# Shaping a minibinder against a snaclec beta subunit

The starting design is an 89-residue minibinder that rests its helices and loops against a helical stretch and neighbouring loops of its target, snaclec GPIB-binding protein subunit beta from Bothrops jararaca.

Target sequence: DCPSDWSPYGGHCYKLFKQRMNWADAENLCAQQRKESHLVSFHSSEEVDFLVLLTFPILGPDLYWTGLSNIWNGCSFEWSDGTKVNYNAWASESECVASKTTDNQWWSFPCTRLQYFVCEFQA

Starting design: VSSDEDLSEFFDDRVVRAVNLVVERMAERGVVLASEDASPAEQRRGLGAFLERFAMSLSADEAAEKYRRAGVNRAFADIVVEVLREVQQ

Structure prediction before any mutation:
């Protein structure tokens, strides 16, 4: 049973937000909507097909943030001598994954890019 | 009619016809989608990709049911279902 401005699918509730935000702000806004709400995660082609139906009729051909990123602290690099990695000089920024409204393809972008986004929670 | 033959490079005639009908009816009914970054050509190709997904997988009645469940942009959804019924004749 979803709020009136959220769309139900597969025991979950989804909402497309027509504001562009960086990934972190989008994730925080999802969490502000409901406890346990996050950016959308995909686990089947049927769910992805539903997201196409949710997003394309509103946005047209565009992109929206998903919950997939490489900014997790669980990604670990180590110096071979066992010392901590406490200095970084990466040539590229963290990457976050957006989904395309038309063809279910995932695209990675700097997490600072402003994108539309879809929030999800379990009903 | 503009120089839109690049749709024929991507889609079969059935999908191209559906795109043209949807675009025409969107214009007639003042229906717009929010994609600010897409060029007119990108918008038409995106619509083609979207319609091809429906035409390959769903009848118009199945599409109408999926749209009802999703609860989004009814004006656009009505146009799409209407056009699919005509093209799938």
């Amino acid at each position: 049973d979803c709020p009136s401005d959220w769309s139900p699918y597969g025991g979950h509730c989804y909402k497309l937000f027509k504001q562009r935000m960086n990934w972190a702000d989008a994730e925080n806004l999802c969490a502000q909507q409901r406890k346990e709400s996050h950016l959308v995660s995909f686990h089947s082609s049927e769910e992805v097909d539903f997201l196409v139906l949710l997003t394309f009729p509103i946005l047209g051909p565009d992109l929206y943030w998903t919950g997939l990123s490489n900014i997790w602290n669980g990604c670990s690099f180590e110096w071979s001598d066992g010392t901590k990695v406490n200095y970084n000089a990466w040539a590229s920024e963290s990457e976050c994954v957006a989904s395309k409204t038309t063809d279910n393809q995932w695209w990675s972008f700097p997490c600072t890019r402003l994108q539309y986004f879809v929030c999800e929670f379990q009903a | 009619v503009s120089s839109d033959e690049d749709l024929s490079e991507f889609f079969d005639d059935r999908v191209v016809r559906a795109v043209n009908l949807v675009v025409e009816r969107m214009a007639e009914r003042g229906v717009v989608l929010a994609s600010e970054d897409a060029s007119p050509a990108e918008q038409r190709r995106g619509l083609g990709a979207f319609l091809e997904r429906f035409a390959m997988s769903l009848s118009a009645d199945e599409a109408a049911e999926k749209y009802r469940r999703a609860g989004v942009n009814r004006a656009f959804a009505d146009i799409v279902v209407e056009v699919l019924r005509e093209v799938q004749q």

All structures and binding effects described here are computed, and none is measured at the bench.

Binder Leu47, Phe50 and Phe54, in helix 2, together cover target Val52, Leu53 and Phe56, while binder Phe76, in helix 4, meets target Phe56 and Pro57. In a binder loop, Ala34 and Ser35 form backbone hydrogen bonds with target Ile58 and Leu59. Salt bridges join binder Asp37 to target Arg20 and binder Arg53 to target Asp49.

Each variant is built from and compared with the reference, the best design so far. Its replacements carry forward only if it becomes the new reference.

## Variant 1

What follows from D37E + L47V, which lengthens a loop acid and shortens a side chain in helix 2?

Result: Predicted binding is about the same. Binder Glu37 keeps the salt bridge to target Arg20, and binder Val47 still touches target Phe56. Both replacements preserve the original chemistry, which probably explains why the pair is tolerated.

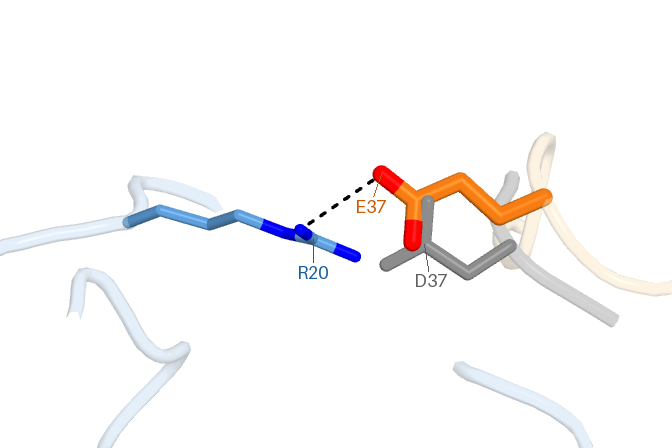
D37E beside target Arg20, with the old side chain gray, the new one orange and the target blue. Each close-up shows one of several predicted models, with close polar atoms joined by dashes; the discussion ignores those that don't recur across predictions.

## Variant 2

How does the binder fare with A38G + F50L, which removes a loop methyl group and an aromatic ring in helix 2?

Result: It is less likely to bind, by the model. In the reference, binder Ala38 grazes target Pro61, and binder Phe50 covers target Val52, Leu53 and Phe56. The variant cannot be placed reliably on the target, so its contacts are unknown, and this comparison cannot separate the two replacements.

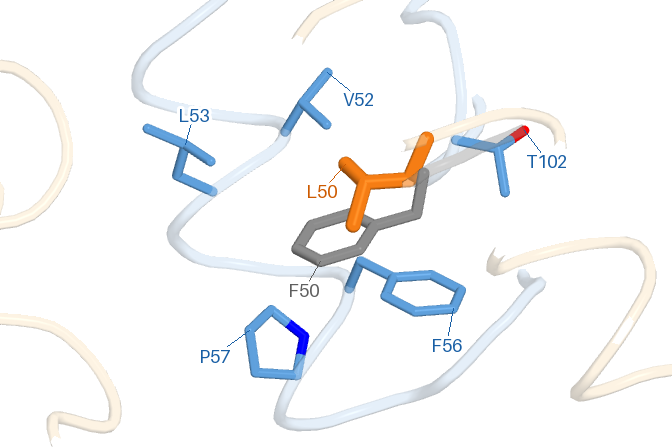
F50L with target Val52, Leu53, Phe56 and Pro57.

## Variant 3

What does F50L do on its own?

Result: The score is essentially level with the reference. Binder Leu50 holds on to target Phe56 but gives up target Val52 and Leu53, while binder Ala38 settles against target Pro61. A smaller hydrophobic side chain seems adequate here, which suggests that the previous loss comes from A38G or from the combination.

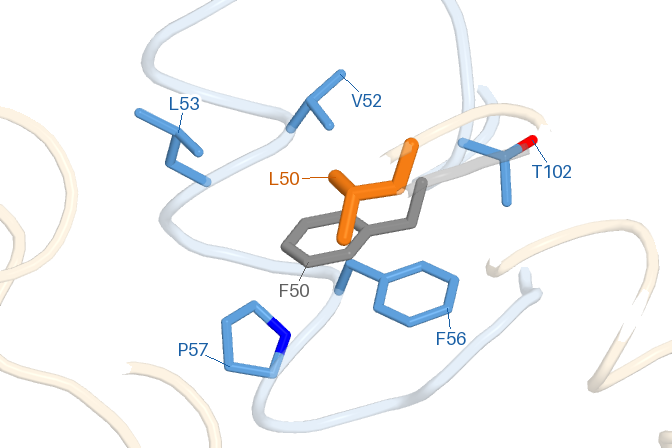
F50L near target Val52, Leu53, Phe56 and Thr102.

## Variant 4

D37N + R69K neutralizes the loop acid and exchanges one base for another in helix 3. What is the effect?

Result: The variant is about as likely to bind, by the model. Binder Asn37 trades the salt bridge for hydrogen bonds to target Arg20 and Asp62, so a charge appears optional here. Binder Lys69, like the arginine before it, only brushes target Pro8.

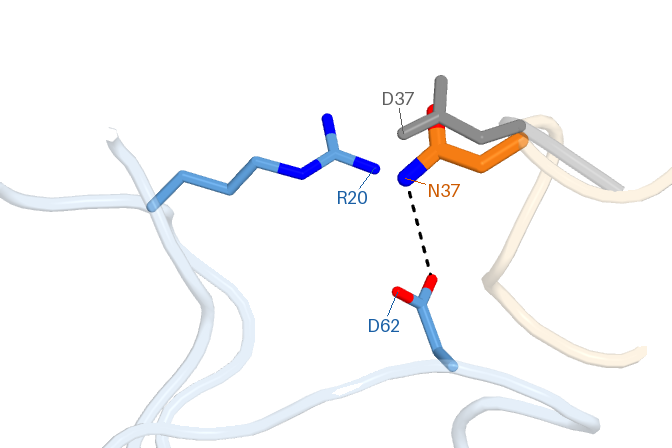
D37N with target Arg20 and Asp62.

## Variant 5

What happens when F76Y adds a hydroxyl to a ring in helix 4?

Result: The replacement is predicted to weaken binding. Binder Phe76 lies against target Phe56 and Pro57, whereas the tyrosine variant yields no trustworthy arrangement of the complex. A polar group may be costly on this nonpolar surface, but there are no new contacts to confirm that.

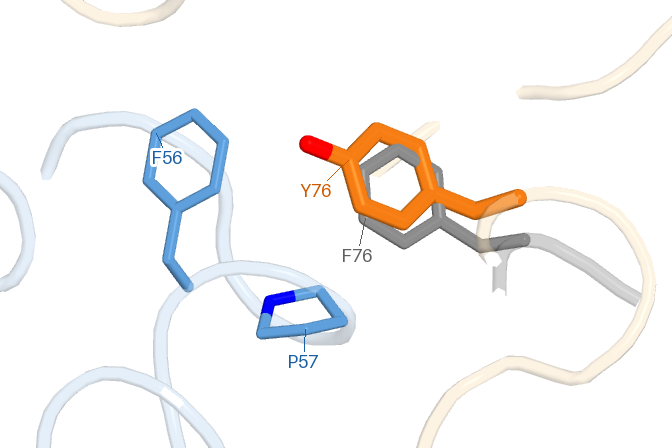
F76Y beside target Phe56 and Pro57.

## Variant 6

How does E36Y, an aromatic ring in place of a loop acid, compare?

Result: Expected binding hardly changes. Binder residue 36 only skims target Tyr116, whether it is glutamate or tyrosine. The position probably lies too far toward the rim for a ring to find much to cover.

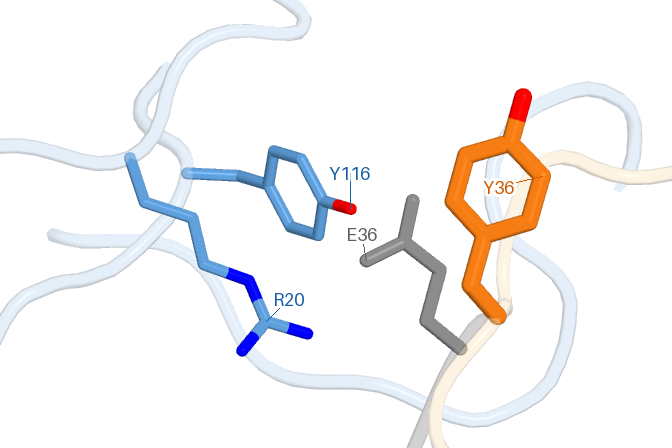
E36Y with target Arg20 and Tyr116.

## Variant 7

K66R keeps a positive charge in helix 3 but spreads it over a broader group. What follows?

Result: Neither design is clearly superior by the score. Binder Arg66 rests on target Leu53, which the lysine scarcely reaches, and binder Ser35 gains contact with target Asp62. These additions apparently contribute little.

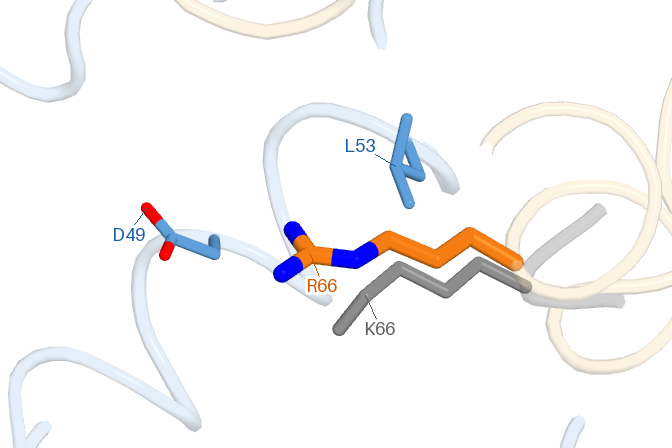
K66R near target Asp49 and Leu53.

## Variant 8

What comes of reversing a charge in helix 2 with E42K?

Result: The variant is predicted to bind about as tightly as the reference. Binder Lys42 leans on target Pro61, which the glutamate only grazes. Neither side chain forms a salt bridge with the target, which may be why the sign of the charge matters little.

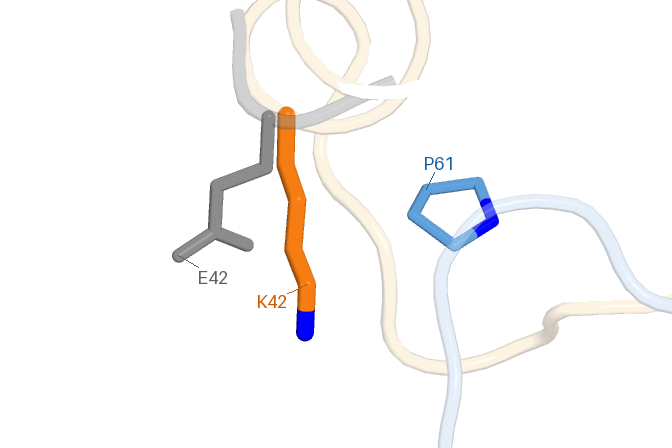
E42K beside target Pro61.

## Variant 9

How does R53Q, which removes a positive charge from helix 2, affect the design?

Result: Modelled binding stays much as it is. Binder residue 53 loses its salt bridge to target Asp49 and, as glutamine, touches target Asp103 instead. The new contact may compensate, or the bridge may be worth little, as is common where water competes for the charges.

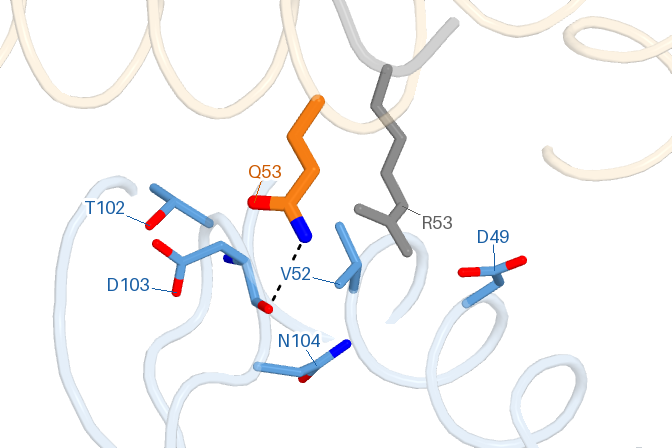
R53Q with target Asp49, Val52 and Asp103.

## Variant 10

What is the effect of A70L, which enlarges a nonpolar side chain in helix 3?

Result: The variant is predicted to bind more tightly and becomes the reference. Binder Ala70 offers a backbone hydrogen bond to target Ser7, whereas Leu70 reaches the ring of target Phe50. Covering that hydrophobic surface plausibly outweighs the loss of several contacts with target Pro57, including a hydrogen bond from binder Asn73.

Binder Phe54 also gains target Asp49 and Val52, but it does so in several neutral variants too, so that is a less likely explanation.

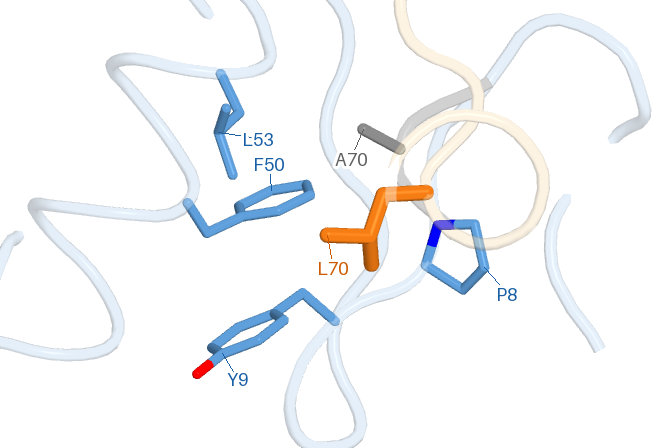
A70L among target Pro8, Tyr9, Phe50 and Leu53.

## Variant 11

G46A + N73D adds a methyl group in helix 2 and a negative charge in a loop. How does the pair fare?

Result: This design is expected to be a stronger binder, and both replacements join A70L in the reference. Binder Ala46 sits against target Phe56 and Pro61, where glycine makes almost no contact. Binder residue 73 shifts from target Pro57 to Ile58. Alanine may fill a small gap and steady the helix, but neither replacement is tested alone, so the credit belongs to the pair.

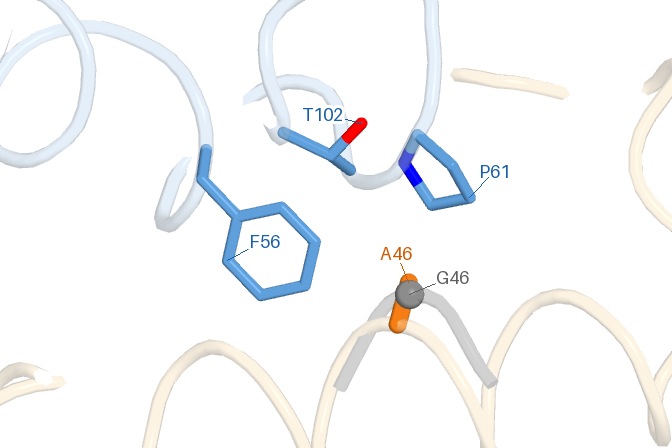
G46A with target Phe56, Pro61 and Thr102.

## Variant 12

What happens when L70K puts a long, charged side chain in helix 3?

Result: The variant is far inferior by the score. Binder Lys70 leaves target Phe50 and hydrogen bonds to the backbone of target Pro3, Ser4 and Trp6. Elsewhere, binder Leu47 loses target Phe56, and binder Phe50 loses target Pro57. The new polar bonds probably cannot repay the lost hydrophobic packing and the cost of drawing a charge out of water.

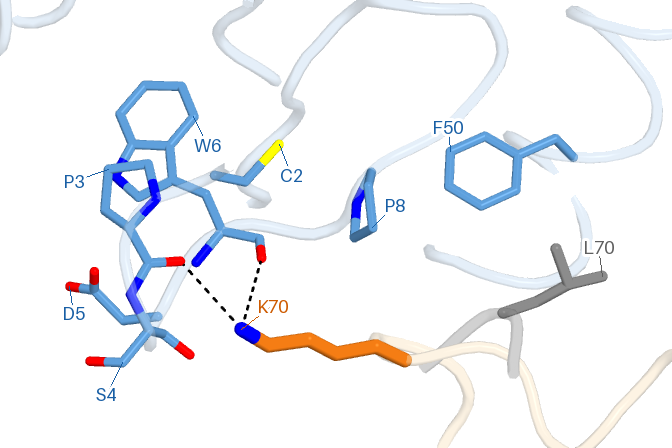
L70K with target Pro3, Ser4, Trp6, Pro8 and Phe50.

## Variant 13

How does F54L + F76W compare, with a smaller side chain in helix 2 and a larger one in helix 4?

Result: It is predicted to bind much more weakly. Binder Leu54 retains target Leu53 but loses target Asp49 and Val52, while binder Trp76 still meets target Phe56 and Pro57. The backbone hydrogen bond from binder Ala34 to target Ile58 also disappears. The altered sizes may shift how the binder sits, though either replacement could be responsible.

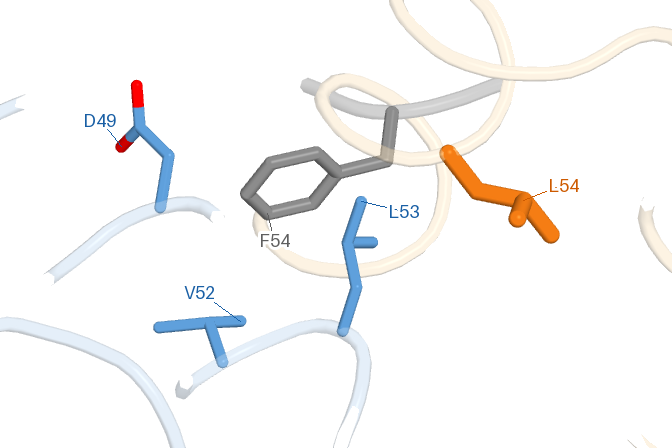
F54L beside target Asp49, Val52 and Leu53.

## Variant 14

S35Y + L47W introduces aromatic rings in a loop and in helix 2. What follows?

Result: By the model, the variant is far less likely to bind. Binder Ser35 hydrogen bonds to target Leu59, Pro61 and Asp62; Tyr35 touches the latter two but makes none of those bonds. Binder Trp47 stays on target Phe56, while binder Leu33 and Ala34 lose target Gly60 and Leu59, respectively. Bulk at either replaced position may pry the loop away.

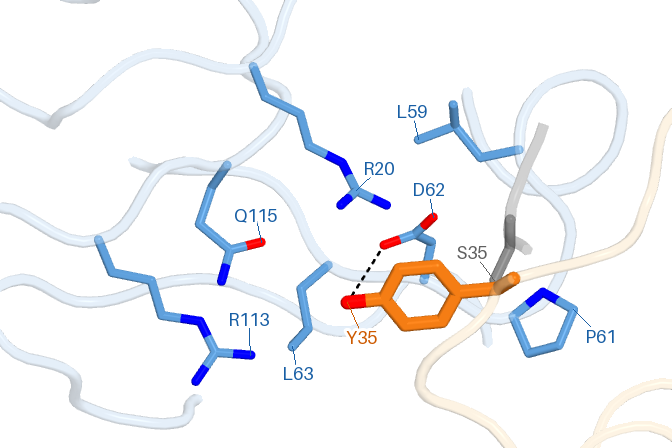
S35Y among target Arg20, Leu59, Pro61 and Asp62.

## Variant 15

What does A34L, a larger nonpolar side chain in that same loop, do?

Result: It is predicted to strengthen binding and is carried into the reference. Binder Leu34 keeps alanine's backbone hydrogen bond to target Ile58 and its contact with target Leu59, and now also nestles against target Lys18, Ile58 and Tyr116. The likely benefit is extra buried surface with the backbone pairing intact.

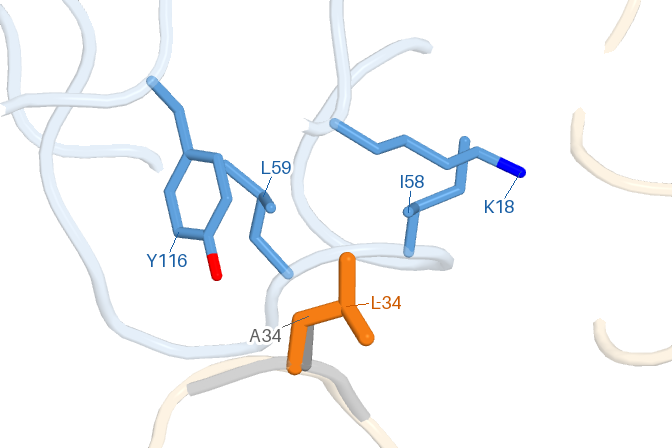
A34L with target Lys18, Ile58, Leu59 and Tyr116.

## Variant 16

What is the effect of F50G, which removes a side chain from helix 2?

Result: A much weaker binder is expected. In the reference, binder Phe50 spans target Val52, Leu53, Phe56 and Pro57; with glycine, no dependable placement emerges. Glycine presumably leaves this patch uncovered and may also loosen the helix.

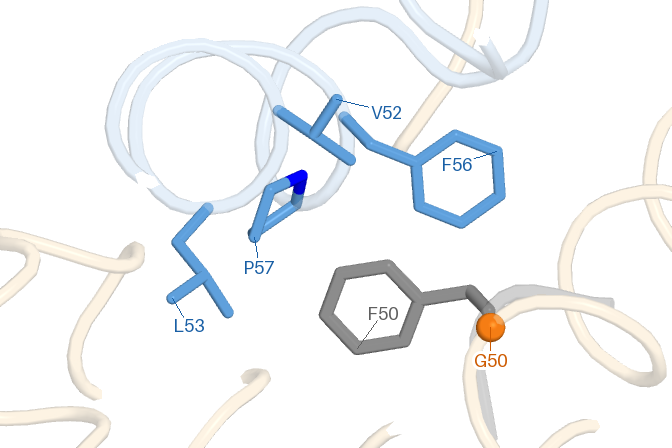
F50G laid onto the reference's pose, with target Val52, Leu53, Phe56 and Pro57.

## Variant 17

How does F50Y fare, keeping that ring and adding a hydroxyl?

Result: The replacement is predicted to weaken binding greatly. Binder Tyr50 touches the same target residues as phenylalanine, so the contacts do not explain the loss. One possibility, consistent with the earlier tolerance of leucine, is that the hydroxyl is buried without a hydrogen bond partner.

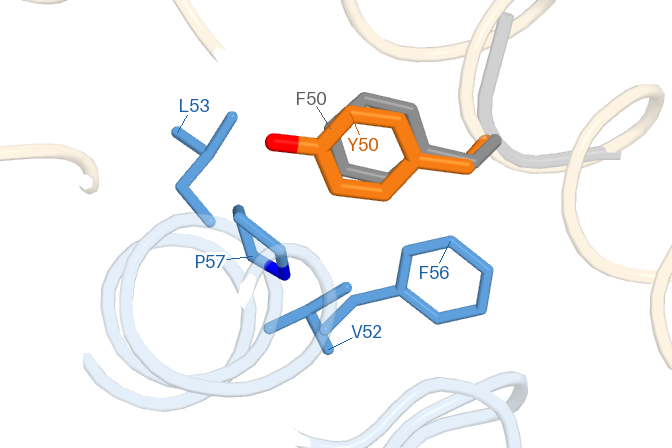
F50Y with target Val52, Leu53, Phe56 and Pro57.

## What this target wants from a binder

The best design is variant 15, which carries A34L + G46A + A70L + N73D. It is far superior to the start by the score, and its interface is predicted with confidence.

Final design: VSSDEDLSEFFDDRVVRAVNLVVERMAERGVVLLSEDASPAEQRRALGAFLERFAMSLSADEAAEKYRRLGVDRAFADIVVEVLREVQQ

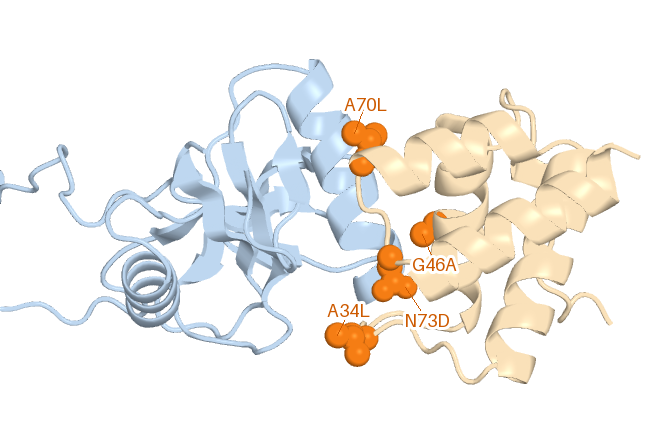
The final complex, with the target pale blue, the binder pale orange and side chains that differ from the start as orange spheres.

The predictions favor nonpolar cover over target Val52, Leu53, Phe56 and Pro57, supplied chiefly by binder Leu47, Phe50, Phe54 and Phe76. Binder position 50 appears to need a sizeable, fully nonpolar side chain, with leucine tolerated in the starting design. Beside this core, the favored designs preserve the backbone hydrogen bonds from binder positions 34 and 35 to target Ile58 and Leu59.

The predicted gains come from binder Leu34 reaching target Lys18 and Tyr116, binder Leu70 covering target Phe50, and binder Ala46 and Asp73 as a pair. The replacements tried at binder positions 36, 37, 42, 53, 66 and 69 make little difference.

In the binder, the predictions argue against glycine or tyrosine at 50, tyrosine at 76 and lysine at 70, and against the pairs A38G + F50L, F54L + F76W and S35Y + L47W. Overall, they favor extending hydrophobic contact outward while leaving the aromatic core and the loop's backbone pairing undisturbed.